User: The target is a DUF7709 domain-containing protein from Comamonas, and the binder is an 84-residue minibinder.

Target sequence: MTSTTAPASDALHVAELSRVNQKITDGAADLPAVTLKDGSRVQTGTVATMLYNIALYNAGERGAVEQELKMAIPTLFKVGLFELFPPQQWIDGDNPGRSFVGTHARAYLNAAG

Starting binder: SLKEKYKKQLKELAKAKTKEEAKKLVKKILRPLLGKDPDLSKMSLIRKTTNYIGLVLILIANGGFDEKDEEVLNTDIDKLLDSN

Computed backbone of the complex, before any changes:
């Protein structure tokens, strides 16, 4: 039973997001991760990569784009994005990629709760 | 200019006295930035906009800036917006 995996899980998640977020780096080195006051780590650039992938989703891309959007969701909750803009508002809109994000954010919230 | 606008908004956020006041300001700042899909042909603008969004969200998630965070934000804003 692995009861001490939260810091290692954060490191793996940050590393995966760092790779995904290279979509928006313009030949630069990896974007930094930031440690929040509660000790958890968040990968910067995650909102940008989400918005970029929403635009790709709306242009018809699927597969990797869907997985990358889902991968961002825990970090987007950590920074408070969905507290400010609740997932239902994303679902109720007329933007398919934002609806995709909102649906999976709601699922993530339900699973955590 | 955009840099001056963002710096002014961050200073207003740093002055917020309650979490609820800060959340209102953040929503006002972020709604227009999040309300449109980005132009995929303008990656420099996407990076600048999203780095700003990320810094604003980190402020709220941390419950405000300490002195070290303010110094980093002011430096990062200059770097983000001086790409010409």

Where do they meet?

Reply: The binder's second helix lies against target Leu51, Leu84 and Phe85. The following loop crosses target Tyr52 and Ala55, and the third helix reaches target Ile24, Val34, Ala48 and Val79. All structures and binding outcomes here are computed, and none is measured. Each step is compared with the baseline, the best design so far.

User: What happens with binder Leu34 to Lys?

Reply: Predicted binding is reduced, so Leu34 stays. The leucine rests on target Leu51 and Phe85, whereas the lysine variant cannot be placed reliably. A charge probably suits this hydrophobic patch poorly.

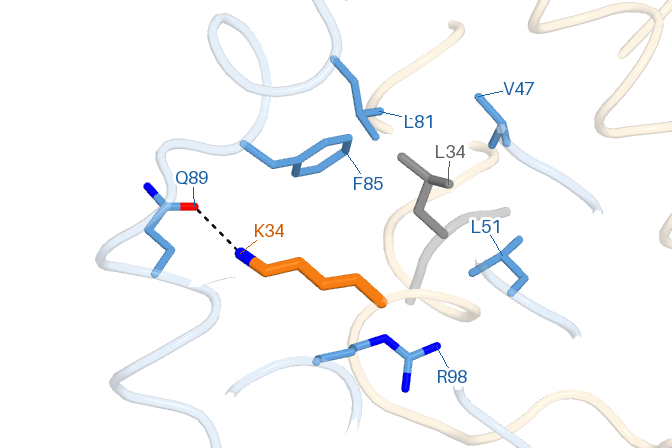
Leu34 to Lys near target Leu51, Phe85 and Arg98, with the old side chain gray, the new one orange and target residues blue. In every panel, a dashed line is a polar contact in that particular model; some don't hold up in repeat predictions, and the text doesn't count them.

User: And Thr50 to Val, in the binder's third helix?

Reply: This is a predicted gain, and Val50 joins the baseline. Threonine touches target Ala48, while valine also reaches Val47 and Leu51. Replacing a hydroxyl with a methyl keeps the shape and likely matches these nonpolar neighbors better.

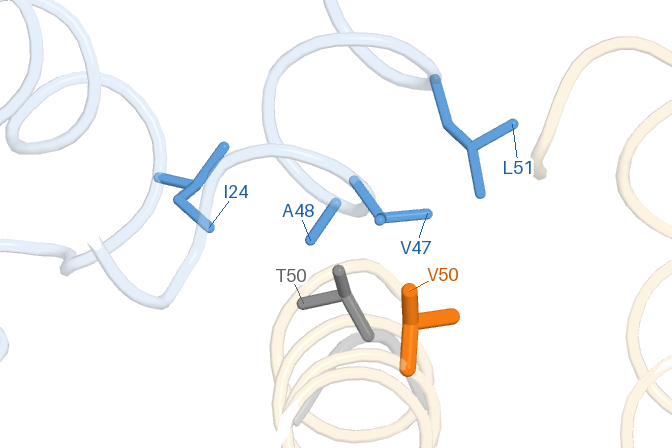
Thr50 to Val beside target Val47, Ala48 and Leu51.

User: What about Met43 to Phe in the binder's loop?

Reply: It ranks far worse and is dropped. Methionine lies against target Tyr52, but phenylalanine yields no dependable model of the complex. A rigid ring may not fit where a flexible chain does.

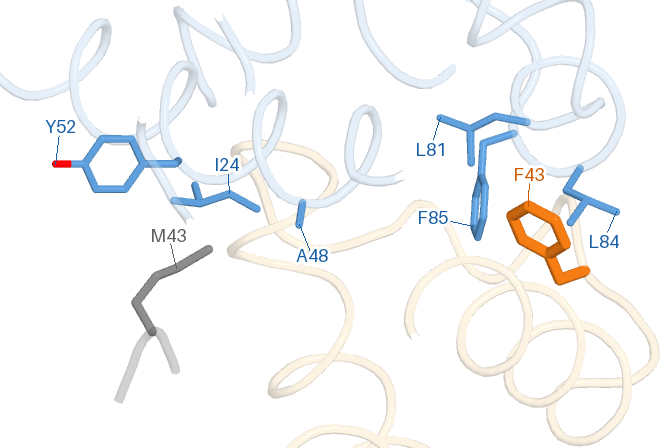
Met43 to Phe, overlaid on the earlier pose near target Ala48 and Tyr52.

User: How does binder Val50 to Asp fare?

Reply: The predicted loss is large, so valine remains. Its contacts with target Val47, Ala48 and Leu51 give way to an uncertain binding arrangement, plausibly because burying a carboxylate there is costly.

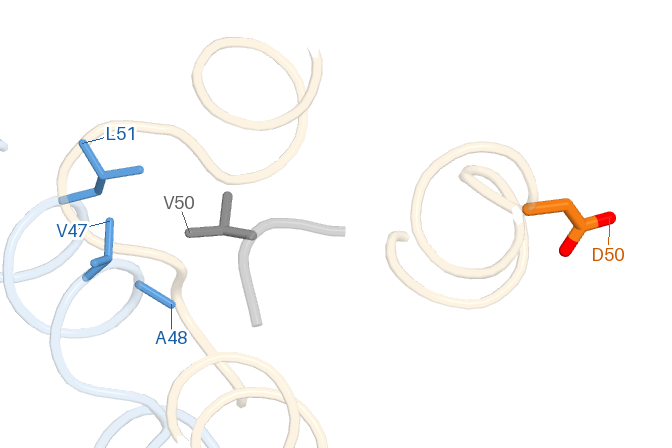
Val50 to Asp, overlaid on the earlier pose beside target Val47, Ala48 and Leu51.

User: And Gly35 to Asp, in the binder's second helix?

Reply: Predicted binding is improved, and Asp35 is carried forward. Glycine only grazes target Arg98, while aspartate forms a salt bridge with it, the likely source of the gain.

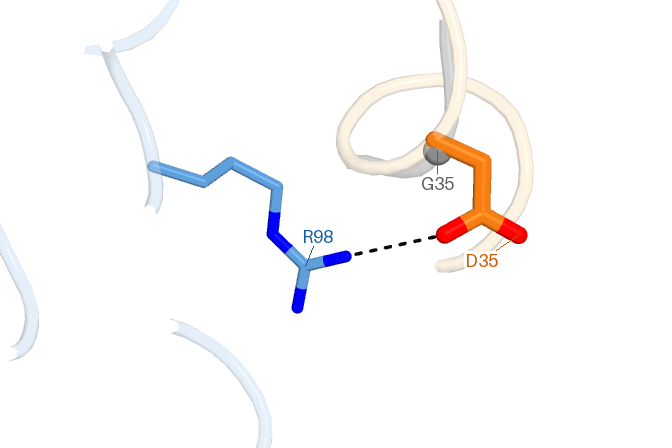
Gly35 to Asp beside target Arg98.

User: What does Leu57 to Tyr do in the binder's third helix?

Reply: It scores below the baseline and is set aside. Leucine sits on target Val79; tyrosine instead meets Gly80 and Leu84 and hydrogen-bonds to Glu83. Other contacts appear too, but binder Val50 loses target Leu51, and binder Ile58 loses target Val34 and Val42. The larger ring may unseat the helix's hydrophobic face.

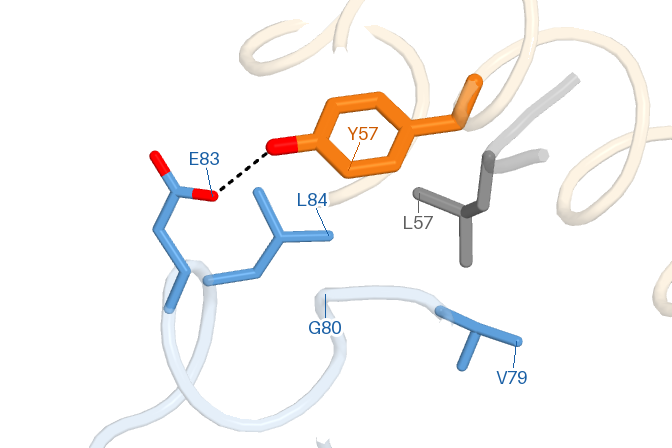
Leu57 to Tyr among target Val79, Gly80, Glu83 and Leu84.

User: And Arg47 to Tyr, on the same helix?

Reply: Predicted binding is essentially unchanged, and Arg47 stays. Arginine touches target Ile24 and hydrogen-bonds to its backbone. Tyrosine keeps the packing without that bond and reaches target Tyr52, which binder Leu40 releases. These effects may cancel.

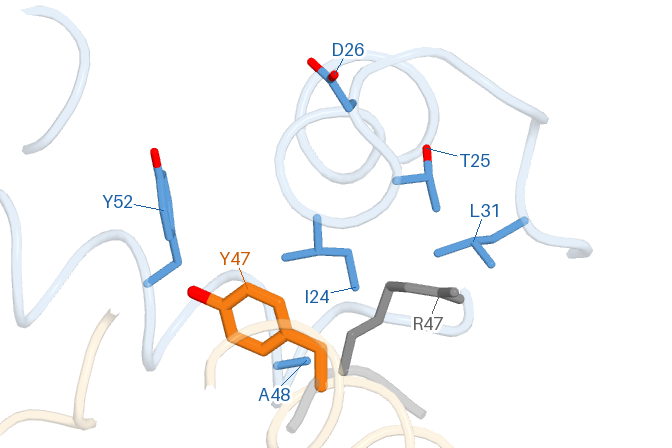
Arg47 to Tyr near target Ile24, Asp26 and Tyr52.

User: What about binder Val50 to Tyr?

Reply: Predicted affinity is lower, so valine is retained. Tyrosine keeps target Ala48 and Leu51 but loses Val47. Amid other shifts, binder Leu33 leaves target Leu51 and binder Arg47 loses its hydrogen bond to target Ile24. The space seems better suited to a small nonpolar group.

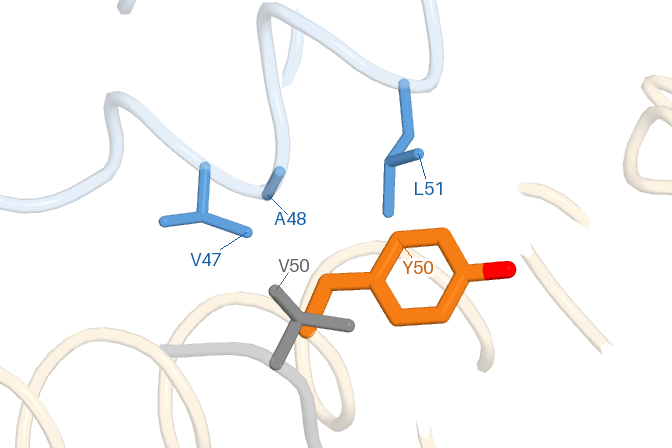
Val50 to Tyr beside target Val47, Ala48 and Leu51.

User: How about Ser44 to Lys, in the binder's third helix?

Reply: It ranks better and becomes the baseline. Serine has no consistent partner, whereas lysine makes a salt bridge with target Asp26, which probably helps. Elsewhere, binder Arg31 gains a hydrogen bond to target Gln89, binder Leu34 a backbone bond to target Asn95, and binder Leu40 a contact with target Leu51, though binder Met43 leaves target Tyr52.

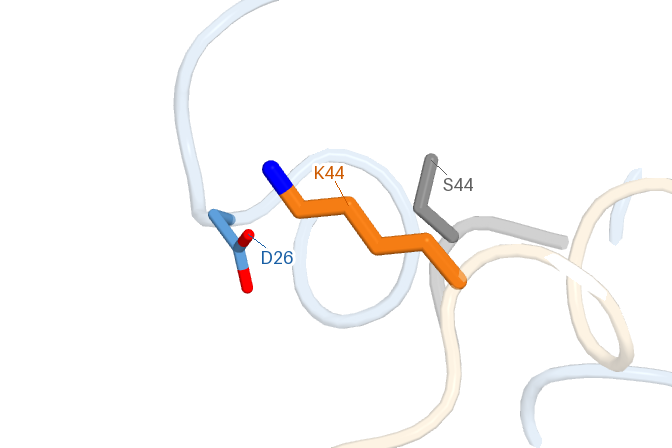
Ser44 to Lys beside target Asp26.

User: And Val26 to Phe, in the binder's second helix?

Reply: That scores far below the baseline, which keeps Val26. Valine rests against target Leu84, and the variant has no trustworthy placement. Crowding by the ring is a possible cause.

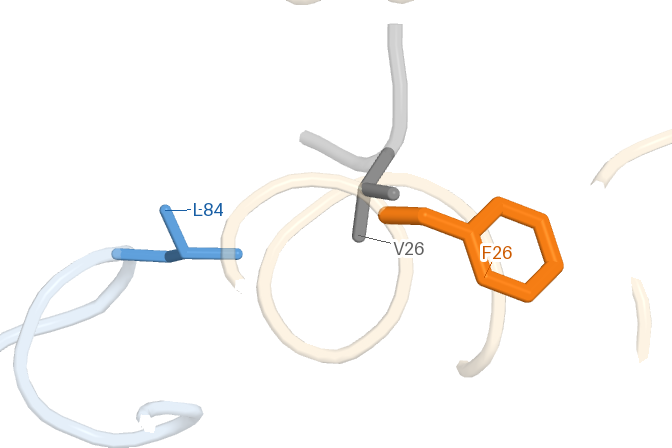
Val26 to Phe, overlaid on the earlier pose beside target Leu84.

User: What about Lys23 to Arg on that helix?

Reply: It ranks about the same, so lysine stays. Both side chains form a salt bridge with target Glu83 and lean on Leu84, suggesting that either long, positive residue serves.

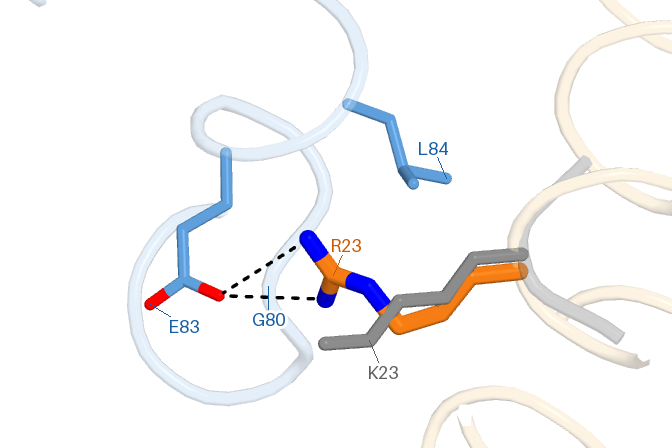
Binder Lys23 to Arg near target Glu83 and Leu84.

User: What comes of Leu40 to Phe in the binder's loop?

Reply: A predicted loss, and the change is discarded. Leucine covers target Leu51 and Tyr52, while phenylalanine shifts to Tyr52 and Ala55. Hydrogen bonds to target Gln89 and Asn95 also disappear, so the ring may disturb how the binder sits.

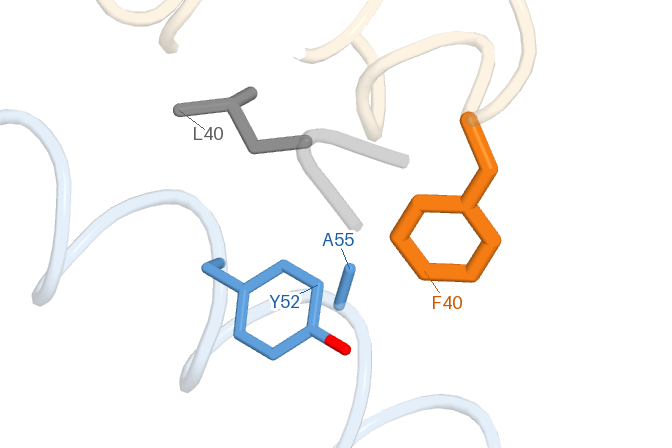
Leu40 to Phe near target Tyr52 and Ala55, with the old binder overlaid on the new pose.

User: And binder Arg47 to Trp?

Reply: Predicted binding is sharply reduced, and arginine remains. In this baseline, Arg47 also forms a salt bridge with target Asp26. Tryptophan preserves the contacts with target Ile24 and adds Thr25, but cannot pair charges. Hydrogen bonds to target Gln89, Asn95 and Arg98 go too, and these losses together probably outweigh the added packing.

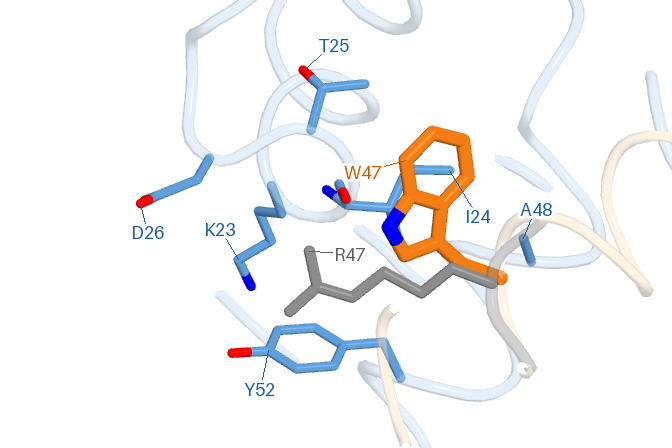
Arg47 to Trp near target Ile24, Thr25 and Asp26.

User: How does Leu55 to Met do, in the binder's third helix?

Reply: It scores level with the baseline and is not adopted. Leucine contacts target Thr44, which methionine merely brushes, and binder Leu34 loses its backbone bond to target Asn95. Neither contact appears decisive.

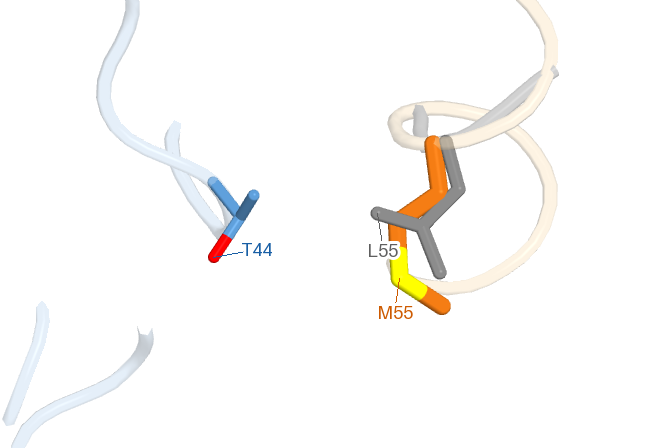
Leu55 to Met beside target Thr44.

User: And Arg31 to Ile, in the binder's second helix?

Reply: Predicted affinity is about the same, so Arg31 stays. Isoleucine still lies on target Phe85, although hydrogen bonds to target Gln89, Asn95 and Arg98 are lost across the interface. Packing may be this position's main contribution.

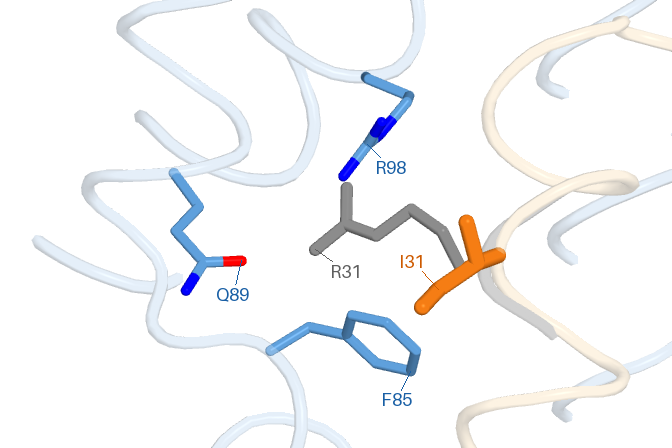
Arg31 to Ile near target Phe85, Gln89 and Arg98.

User: What about Asn51 to Leu, in the binder's third helix?

Reply: It brings a large predicted loss, and asparagine is kept. Asparagine touches target Ile24 and hydrogen-bonds to the backbone of Gly45. Leucine meets target Leu31 instead, and binder Lys44 loses its salt bridge to target Asp26. The amide likely anchors the helix through a bond that leucine's side chain cannot make.

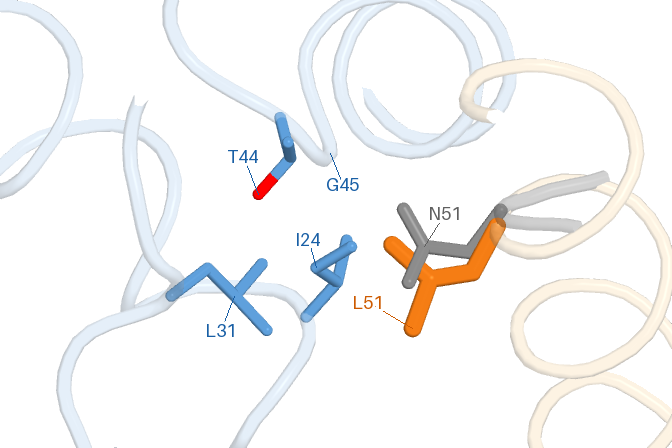
Asn51 to Leu among target Ile24, Leu31, Thr44 and Gly45.

User: How does binder Arg47 to Tyr fare on the current baseline?

Reply: Here it ranks worse, so arginine stays. Tyrosine touches target Ile24 and Thr25 but gives up the Ile24 backbone bond and the Asp26 salt bridge, and the binder's second helix loses hydrogen bonds. At the earlier step, before Lys44, arginine had no such bridge to lose, which may explain the difference.

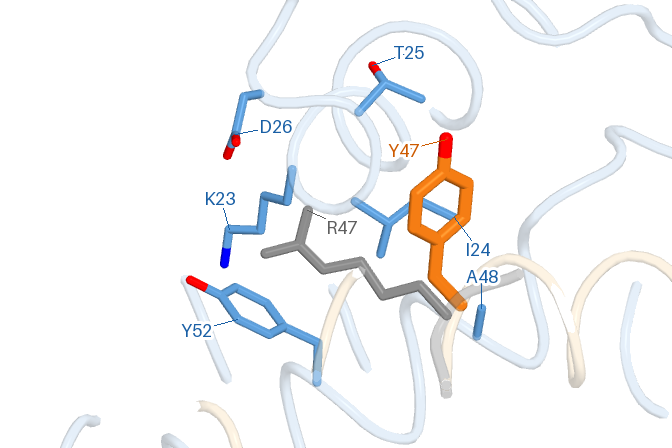
Arg47 to Tyr near target Ile24, Thr25 and Asp26.

User: And binder Leu40 to Lys?

Reply: Predicted affinity is lower, leaving Leu40 in place. Leucine's packing against target Leu51 and Tyr52 vanishes, and lysine finds no lasting partner. Its charge probably favors water over this surface.

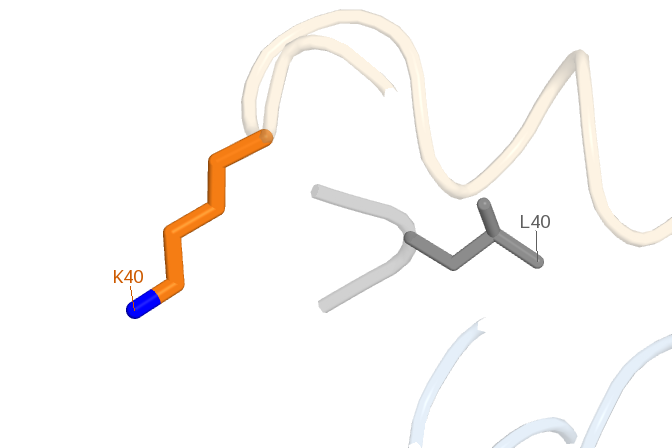
Leu40 to Lys, with the old binder overlaid on the new pose and no target residue near enough to draw.

User: Which design ranks best overall?

Reply: The one combining Thr50 to Val, Gly35 to Asp and Ser44 to Lys. It ranks far better than the start, and its interface is predicted with confidence.

Final binder: SLKEKYKKQLKELAKAKTKEEAKKLVKKILRPLLDKDPDLSKMKLIRKTVNYIGLVLILIANGGFDEKDEEVLNTDIDKLLDSN

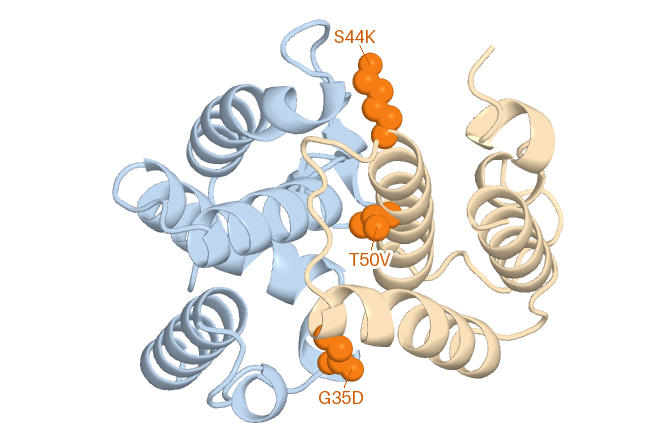
The final complex, with the target pale blue, the binder pale orange and binder Asp35, Lys44 and Val50 as orange spheres.

User: What does this target want from a binder?

Reply: The predictions favor closely fitted aliphatic side chains: binder Leu34, Leu40 and Val50 around target Leu51, binder Val26 against target Leu84, and binder Leu57 against target Val79. Around these they favor matched polar partners, with binder Asp35 facing target Arg98, binder Lys44 and Arg47 facing target Asp26, and binder Asn51 bonding to the backbone of target Gly45.

They tolerate arginine at binder position 23, isoleucine at 31 and methionine at 55. They argue against lysine at 34 or 40, aspartate at 50, leucine at 51, and aromatic rings at 26, 40, 43, 50 or 57, as well as at 47 once its arginine pairs with target Asp26.